The target is 7-cyano-7-deazaguanine synthase from Carboxydothermus hydrogenoformans: MEKAIVLLSAGLDSTVSLAYGVRNFQVVLGLTFNYGQKASRKEIEHSKKILDYYGIPQEVIELPFLKKITKTSLVAEDQEIPTGIDLESAAAVKTSMEKVWVPNRNGLFINIAAAYAESLGAKYIITGFNAEEAKTFSDNSREFVDAVNHALKYSTLNHVQVVSFTQNLEKSEIYRLGVELGAPLDLIWSCYYGGDEMCGVCESCLRLKRARGGN

The starting design is a helical minibinder of 94 residues: GREEKLASAEASMDYVRSATENLGDPGSFPYYERYFRAAKAGDSEELLRLLREFARQPGMPLFLVFLHIYKRLMPDEPEVVEAIDEVIRFRARQ

Here is the predicted structure of the unmutated complex.
Amino acid sequence: MEKAIVLLSAGLDSTVSLAYGVRNFQVVLGLTFNYGQKASRKEIEHSKKILDYYGIPQEVIELPFLKKITKTSLVAEDQEIPTGIDLESAAAVKTSMEKVWVPNRNGLFINIAAAYAESLGAKYIITGFNAEEAKTFSDNSREFVDAVNHALKYSTLNHVQVVSFTQNLEKSEIYRLGVELGAPLDLIWSCYYGGDEMCGVCESCLRLKRARGGN
Amino acid sequence: GREEKLASAEASMDYVRSATENLGDPGSFPYYERYFRAAKAGDSEELLRLLREFARQPGMPLFLVFLHIYKRLMPDEPEVVEAIDEVIRFRARQ
């Protein structure tokens, strides 16, 4: 099997993407990013537990400059994360996206991971994008993945490639796939906050609840 | 409706083509394309035949994802849905 690196934030999508990836690749490293997001501690902690479940080492990448330049609610302490949004309202979803946007986030993550991949002889970077978020977060789209993979033919000697298995799946399908694959779904942390428990009311929590059948 | 499901199915084939290329497995794309054509035609006998063929084919790293995509988009036929679920269970145990 070819070697791969996984981008892991302990969310549903990245956790299921890892569960899928270990069946097809030798996953040699999990990268978890700390860019000053409110959930950073929980993402790191839960990603470690998920990686331990598969026997994969974690590397935590610190990006403190993003905290300085990000003015939206995932990072900025004086901005509130949107809560209780209507997931069926395109306008509400778009407004929520703009309030949690982090500049060039997935572009930065993928290029950092590509450097690690080349250094480790890994051919693939596993990401966890999905069909619902790809409609509003342009750095989650198939077109973005294709463009990045084209650029990586020039910026990596071993032509590292991003693979997004869940790209065209809805959250409910990703959840079912995770169950089928025996993924450690009880270890996920998808909440935008880093409280003692997931808040249940931010967009990420609402999408997870819907994916699990509205519980 | 059915037209929206068919449009989604066609868009999913763009993803499938790209994904097989990114995985260095472009030779698998014709298999997914054959399935899509059978599903679009509502040809349940061909769908069942292709599922049996694919269930035993080694490799095809996108296969479980593909089955989930097409389970969402497939004709409303209990036999085909059951066959997809059986193949998913079989491959998930691998």

The site on the target has a hydrophobic centre that includes Tyr20, Phe25, Val163, Phe165 and Leu169. Around it lie polar and charged residues, among them Arg142, Asn168, Glu173, Arg176 and Glu180. Nothing here is measured: structures and outcomes alike are computed predictions.

Each step makes one or more swaps in the incumbent, the best binder so far. Swaps carry forward only when the variant ranks higher.

## Step 1: Positions 31 and 60

What do p.Tyr31Leu in helix 2 and p.Met60Pro in a loop do, when neither old residue has steady contact with the target?

The variant ranks lower. The new residues make no steady contact either, but binder Leu64 and Val65 lose their backbone hydrogen bonds to target Tyr20. The swaps may act indirectly, through the binder's shape.

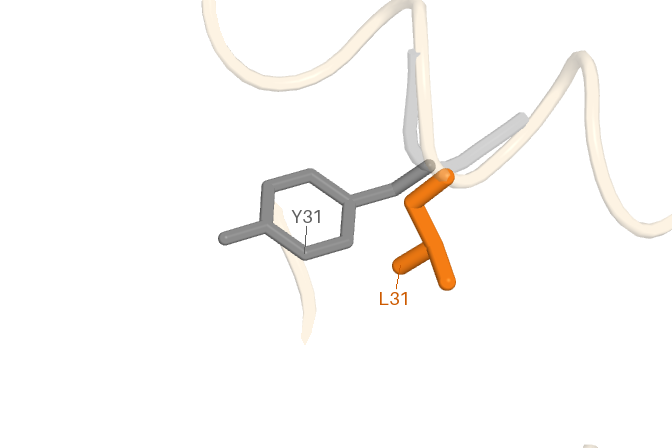
The swap p.Tyr31Leu is shown with the old side chain gray and the new one orange; target residues, blue in other close-ups, are too distant to appear. Only one of the repeated predictions is pictured each time, with dashes for its possible hydrogen bonds; the discussion ignores those that don't recur across predictions.

## Step 2: Helices 1 and 4

In helix 1, Tyr15 rests against target Arg142, Gln167 and Asn168 and hydrogen-bonds to the backbone of Ser164 and Phe165. In helix 4, Leu64 meets target Tyr20, Ile69 meets target Asn168 and Leu169, and Lys71 has no steady partner. How do p.Tyr15Trp, p.Leu64Pro, p.Ile69Val and p.Lys71Arg fare together?

The modelled interaction gets much weaker. Trp15 adds contact with target Phe165 but lacks tyrosine's hydrogen bonds, Pro64 loses the backbone bond to target Tyr20, Val69 misses target Leu169, and Arg71 nears the like-charged target Arg176. Proline, with no backbone NH, is one plausible cause among the four.

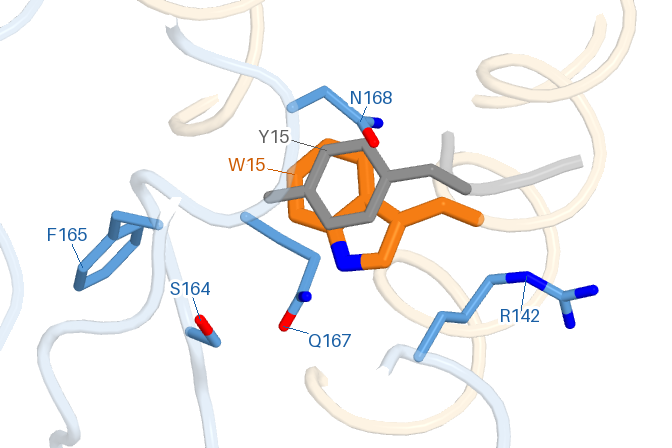
The swap p.Tyr15Trp appears beside target Arg142, Ser164, Phe165, Gln167 and Asn168.

## Step 3: Position 22

Asn22 in helix 1 only grazes the target, near Tyr124, Asp146 and Gln161. What follows from p.Asn22Gly?

Predicted affinity is lower. Gly22 makes a backbone hydrogen bond to target Tyr124, but binder Tyr15 and Ser18 lose their bonds to target Phe165 and Asp146, respectively. Flexible glycine may loosen the helix that presents them.

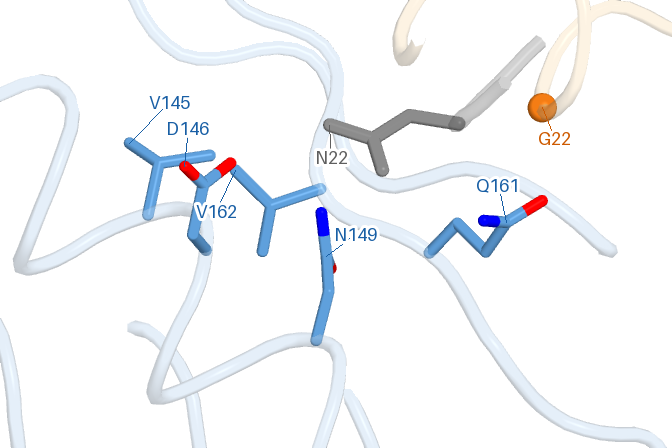
Target Val145, Asp146, Asn149, Gln161 and Val162 are drawn around p.Asn22Gly.

## Step 4: Position 64

Leu64 in helix 4 both leans on target Tyr20 and makes a backbone hydrogen bond to it. How does p.Leu64Trp compare?

It ranks lower. Trp64 keeps those contacts, reaches target Arg23, Leu177 and Leu181, and hydrogen-bonds to target Glu180. However, binder Leu23 leaves target Phe25 and Phe165, and binder Val65 loses its bond to target Tyr20. The large ring probably gains local contacts at the expense of the overall fit.

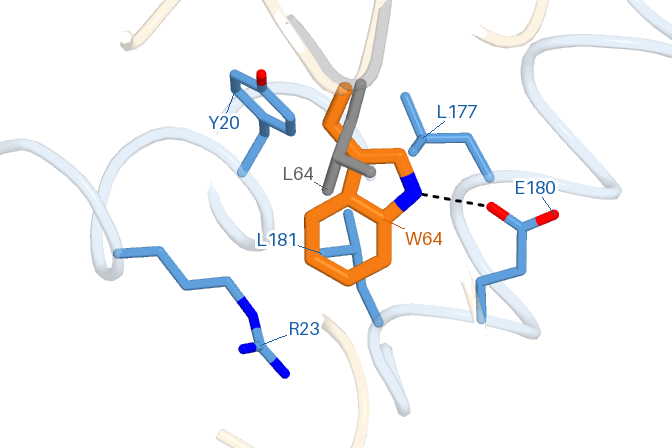
The swap p.Leu64Trp is shown with target Tyr20, Arg23, Leu177, Glu180 and Leu181.

## Step 5: Positions 69 and 72

In helix 4, Ile69 touches target Asn168 and Leu169, while Arg72 bonds to the backbone of target Asn168 and forms a salt bridge with target Glu173. What happens with p.Ile69Tyr and p.Arg72Met?

The pair is predicted to be severely damaging, and the binder can no longer be placed reliably. Methionine cannot form the salt bridge and tyrosine may crowd the target's loop, so either could be responsible.

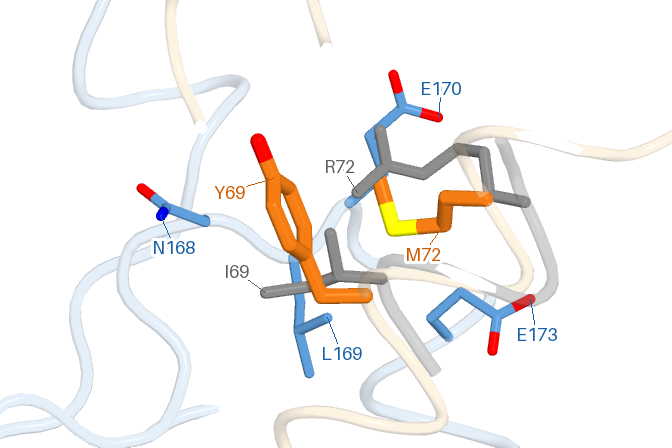
The swaps p.Ile69Tyr and p.Arg72Met appear with target Asn168, Leu169, Glu170 and Glu173.

## Step 6: Four larger side chains

Ser12 and Asn22 in helix 1 just brush the target. Loop residue Pro61 contacts target Tyr20 and Asn24, and Val65 in helix 4 nestles among target Tyr20, Phe165 and Leu169. What comes of p.Ser12Leu, p.Asn22Tyr, p.Pro61Met and p.Val65Trp?

This design ranks far lower, with a position too uncertain for contacts to be read. Tryptophan may overfill the space valine occupied, though no swap is tested alone.

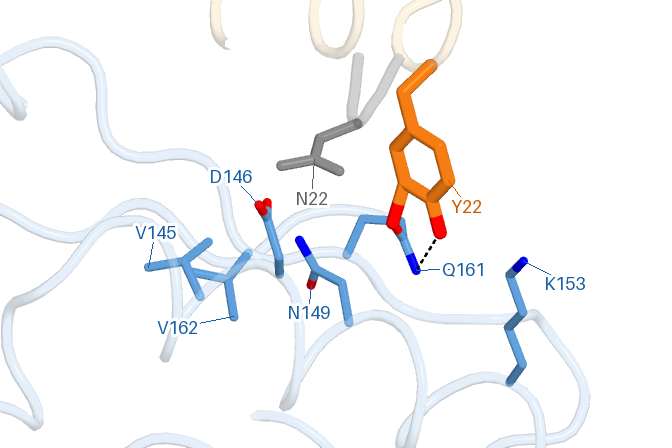
The swap p.Asn22Tyr is drawn near target Val145, Asp146, Asn149, Lys153, Gln161 and Val162.

## Step 7: Positions 15, 61, 64 and 65

Binder Tyr15 bonds to the target loop at Ser164 and Phe165, and binder Pro61, Leu64 and Val65 each make a backbone bond to target Tyr20. Where do p.Tyr15Trp, p.Pro61Ile, p.Leu64Pro and p.Val65Ser lead?

Predicted affinity is far lower, and no dependable arrangement emerges. Proline may distort the start of helix 4, while serine offers little to a hydrophobic patch.

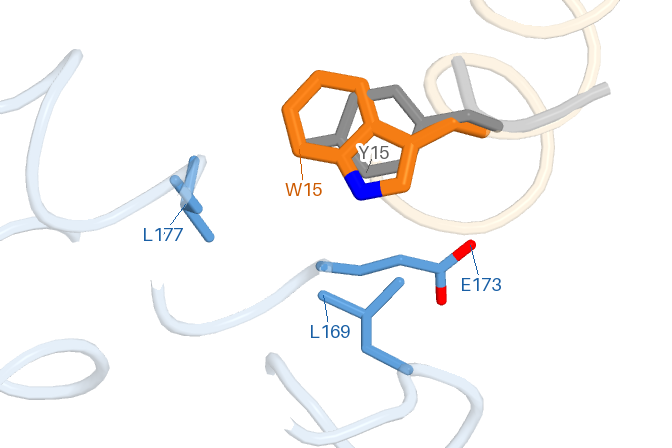
With the two binders superimposed, p.Tyr15Trp is shown beside target Leu169, Glu173 and Leu177.

## Step 8: Histidine at 61

Pro61, just before helix 4, touches target Asn24 and bonds through its backbone to target Tyr20. What does p.Pro61His do alone?

It greatly weakens the modelled interaction and leaves the binder's placement in doubt. A polar aromatic ring may fit poorly where compact proline sat.

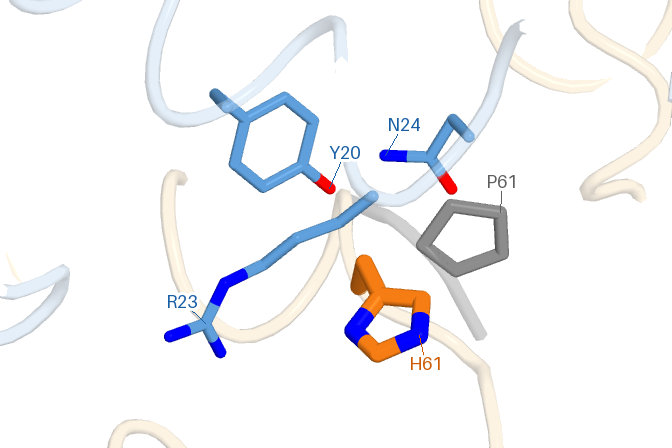
An overlay of the two binders shows p.Pro61His with target Tyr20, Arg23 and Asn24.

## Step 9: Positions 63 and 92

Phe63 in helix 4 skims target Tyr20, and Ala92 in helix 5 contacts target Arg23 and Glu180. What is the effect of p.Phe63Leu with p.Ala92Ile?

The pair is predicted to be tolerated, with about the same rank, so the incumbent stays. Leu63 remains marginal and Ile92 adds target Leu181. Helix 1 gains some contacts and loses others, so the changes may cancel.

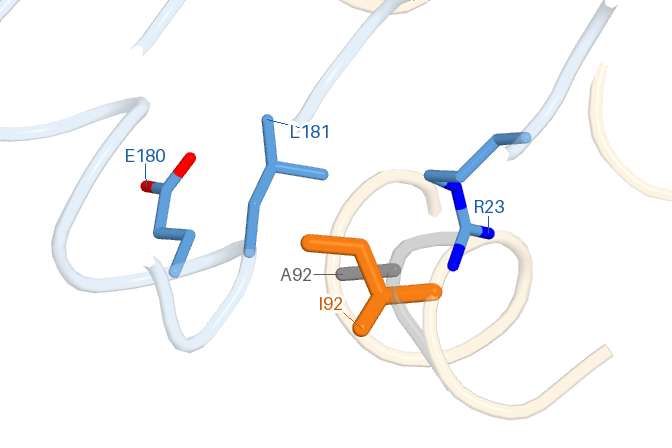
Target Arg23, Glu180 and Leu181 are drawn beside p.Ala92Ile.

## Step 10: Phenylalanine at 61

Binder Pro61 still lies against target Tyr20 and Asn24. How does p.Pro61Phe fare?

It ranks far lower. Phe61 keeps the backbone bond and reaches target Phe25 and Phe165, but binder Tyr15 loses its bond to target Phe165 and its packing against Gln167 and Asn168. As with histidine, an aromatic ring seems hard to accommodate, here apparently shifting helix 1.

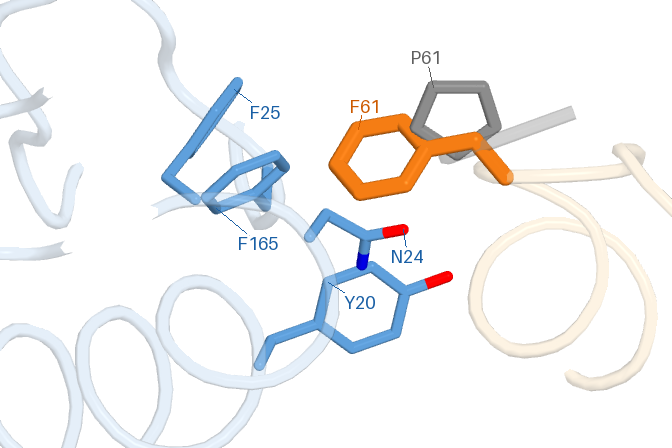
The swap p.Pro61Phe appears with target Tyr20, Asn24, Phe25 and Phe165.

## Step 11: Positions 15 and 61

Binder Tyr15 sits by target Arg142 and the loop from Ser164 to Asn168, and binder Pro61 by target Tyr20 and Asn24. What do p.Tyr15Trp and p.Pro61Ile do as a pair?

The modelled interaction gets stronger, and this design becomes the incumbent. Trp15 trades tyrosine's hydrogen bonds for packing against target Phe165, Ile61 keeps proline's contacts, and binder Asp14 gains a salt bridge with target Arg142. The broader ring may cover the target loop better, but neither swap can be credited alone. Both occur in step 7, which points to the swaps at 64 and 65 as the trouble there.

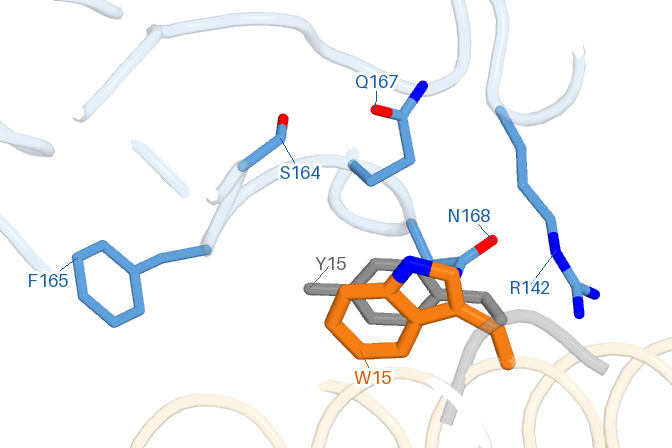
Target Arg142, Ser164, Phe165, Gln167 and Asn168 surround p.Tyr15Trp.

## Step 12: Helices 4 and 5

In helix 4, His68 touches target Arg176 and Leu177 and hydrogen-bonds to Glu180, while Lys71 lies near target Arg176. In helix 5, Glu82 has no steady partner and Arg91 makes a backbone bond to target Arg23. What results from p.His68Leu, p.Lys71Arg, p.Glu82Ala and p.Arg91Lys?

The set is predicted to be advantageous, and all four carry forward. Leu68 gives up the hydrogen bond but adds target Leu169, and binder Asp85 gains a salt bridge with target Arg176. Contacts at the other three positions are unchanged. Leucine plausibly suits its hydrophobic neighbours, although its share is not isolated.

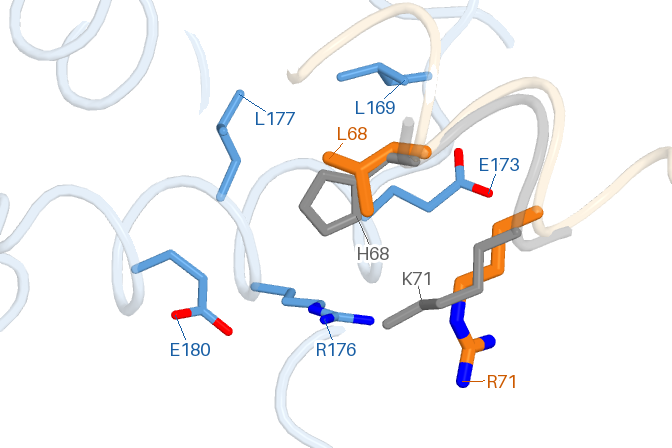
The swaps p.His68Leu and p.Lys71Arg are shown with target Leu169, Glu173, Arg176, Leu177 and Glu180.

## Step 13: Positions 8 and 57

Neither Ser8 in helix 1 nor Gln57 in a loop has lasting target contact. What changes with p.Ser8Glu and p.Gln57Arg?

Predicted affinity is about the same, and the incumbent stays. The new charges find no steady partner on the target, which probably explains the lack of effect.

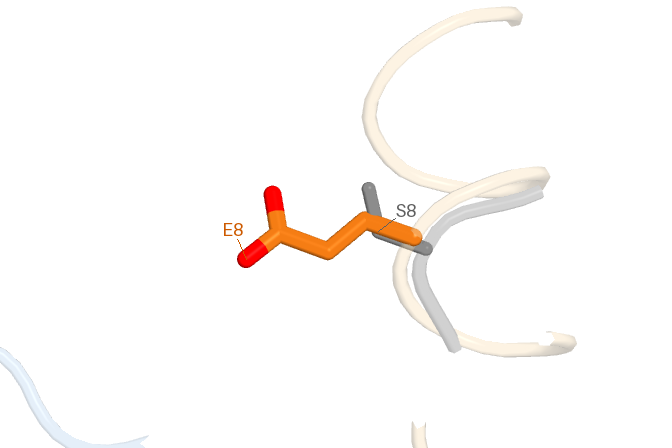
The swap p.Ser8Glu is shown with no target residue near enough to draw.

## Step 14: Positions 64 and 65

Early in helix 4, Leu64 lies against target Tyr20 and Leu177, and Val65 against target Tyr20, Phe165 and Leu169. How do p.Leu64Gln and p.Val65Pro compare?

The variant ranks far lower. Gln64 loses target Leu177, Pro65 loses target Leu169, and binder Asp14 loses its salt bridge. Thinner hydrophobic packing is a likely cause, perhaps with helix strain from proline.

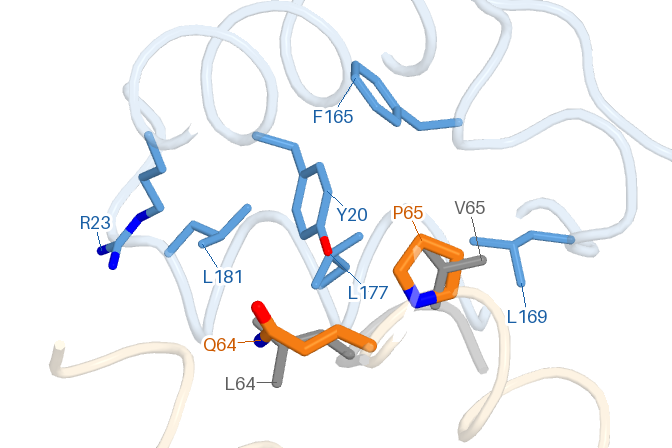
Target Tyr20, Arg23, Phe165, Leu169, Leu177 and Leu181 frame p.Leu64Gln and p.Val65Pro.

## Step 15: Positions 65 and 72

Binder Val65 occupies the site's hydrophobic centre, and binder Arg72 now forms salt bridges with both target Glu170 and Glu173. What follows from p.Val65Met and p.Arg72Asn?

The modelled interaction becomes far weaker, with no trustworthy docking position. Short, neutral asparagine cannot replace the salt bridges, and methionine may be too long for valine's niche.

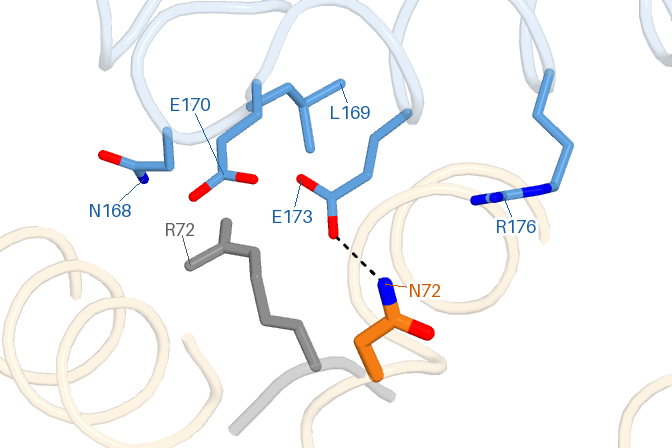
The swap p.Arg72Asn appears with target Asn168, Leu169, Glu170, Glu173 and Arg176.

## Step 16: Positions 27 and 71

Gly27 in helix 2 has no steady target contact, and Arg71 in helix 4 is close to target Arg176. What do p.Gly27Glu and p.Arg71Lys do?

They are predicted to be tolerated without gain, so the incumbent stays. Glu27 finds no partner, and Lys71 keeps a positive charge beside target Arg176. This suggests that p.Lys71Arg contributes little in step 12.

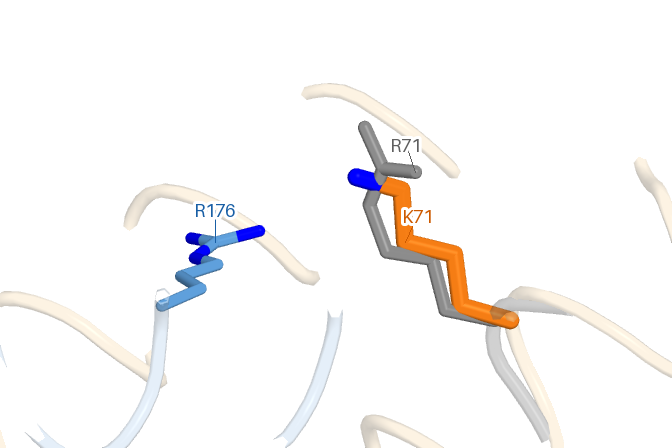
The swap p.Arg71Lys is drawn beside target Arg176.

## Step 17: Position 63

Phe63 in helix 4 makes only glancing contact with target Tyr20. How does p.Phe63Leu fare alone?

It ranks slightly higher and is kept. Leu63 is just as peripheral, while binder Arg93 gains a salt bridge with target Glu180. The local contacts do not explain this small gain, which is not seen in the paired swap of step 9.

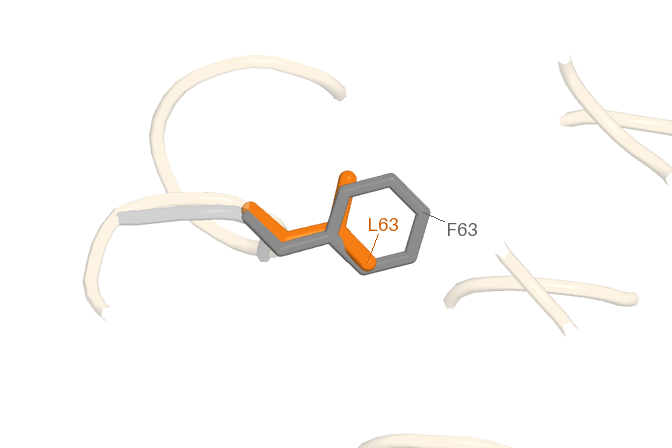
The swap p.Phe63Leu is shown with no target residue within drawing range.

## What the target wants

The best design overall, ranking far higher than the start, is: GREEKLASAEASMDWVRSATENLGDPGSFPYYERYFRAAKAGDSEELLRLLREFARQPGMILLLVFLLIYRRLMPDEPEVVAAIDEVIRFKARQ

It carries p.Tyr15Trp, p.Pro61Ile, p.Phe63Leu, p.His68Leu, p.Lys71Arg, p.Glu82Ala and p.Arg91Lys.

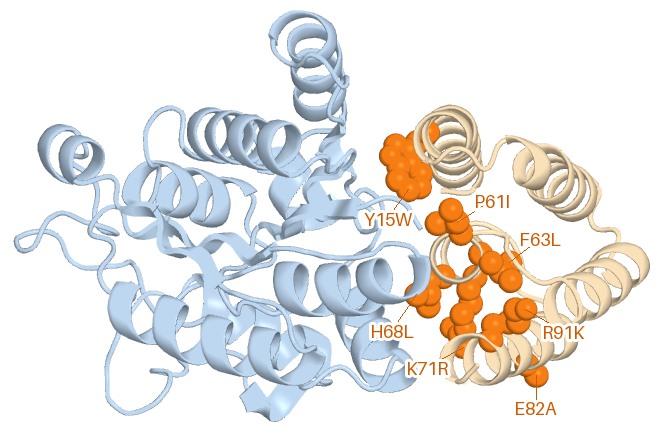
The whole final complex shows the target in pale blue and the binder in pale orange, with side chains that differ from the start as orange spheres.

The predictions favor moderately sized aliphatic side chains along binder helix 4, with Leu64, Val65, Leu68 and Ile69 covering target Tyr20, Phe165, Leu169 and Leu177. They also favor binder Trp15, against target Arg142, Gln167 and Asn168, paired with Ile61 in the loop, while binder Leu23 covers target Phe25, Val163 and Phe165. At the rim, the preferred design pairs opposite charges: binder Arg72 with target Glu170 and Glu173, Asp14 with target Arg142, Asp85 with target Arg176, and Arg93 with target Glu180.

In the binder, the predictions disfavor aromatic rings at 61, tryptophan at 64 and glycine at 22. They also disfavor combinations that put proline at 64 or replace Val65, Ile69 or Arg72. A larger side chain that touches more of the target is best avoided when it pulls helix 1 from its own contacts.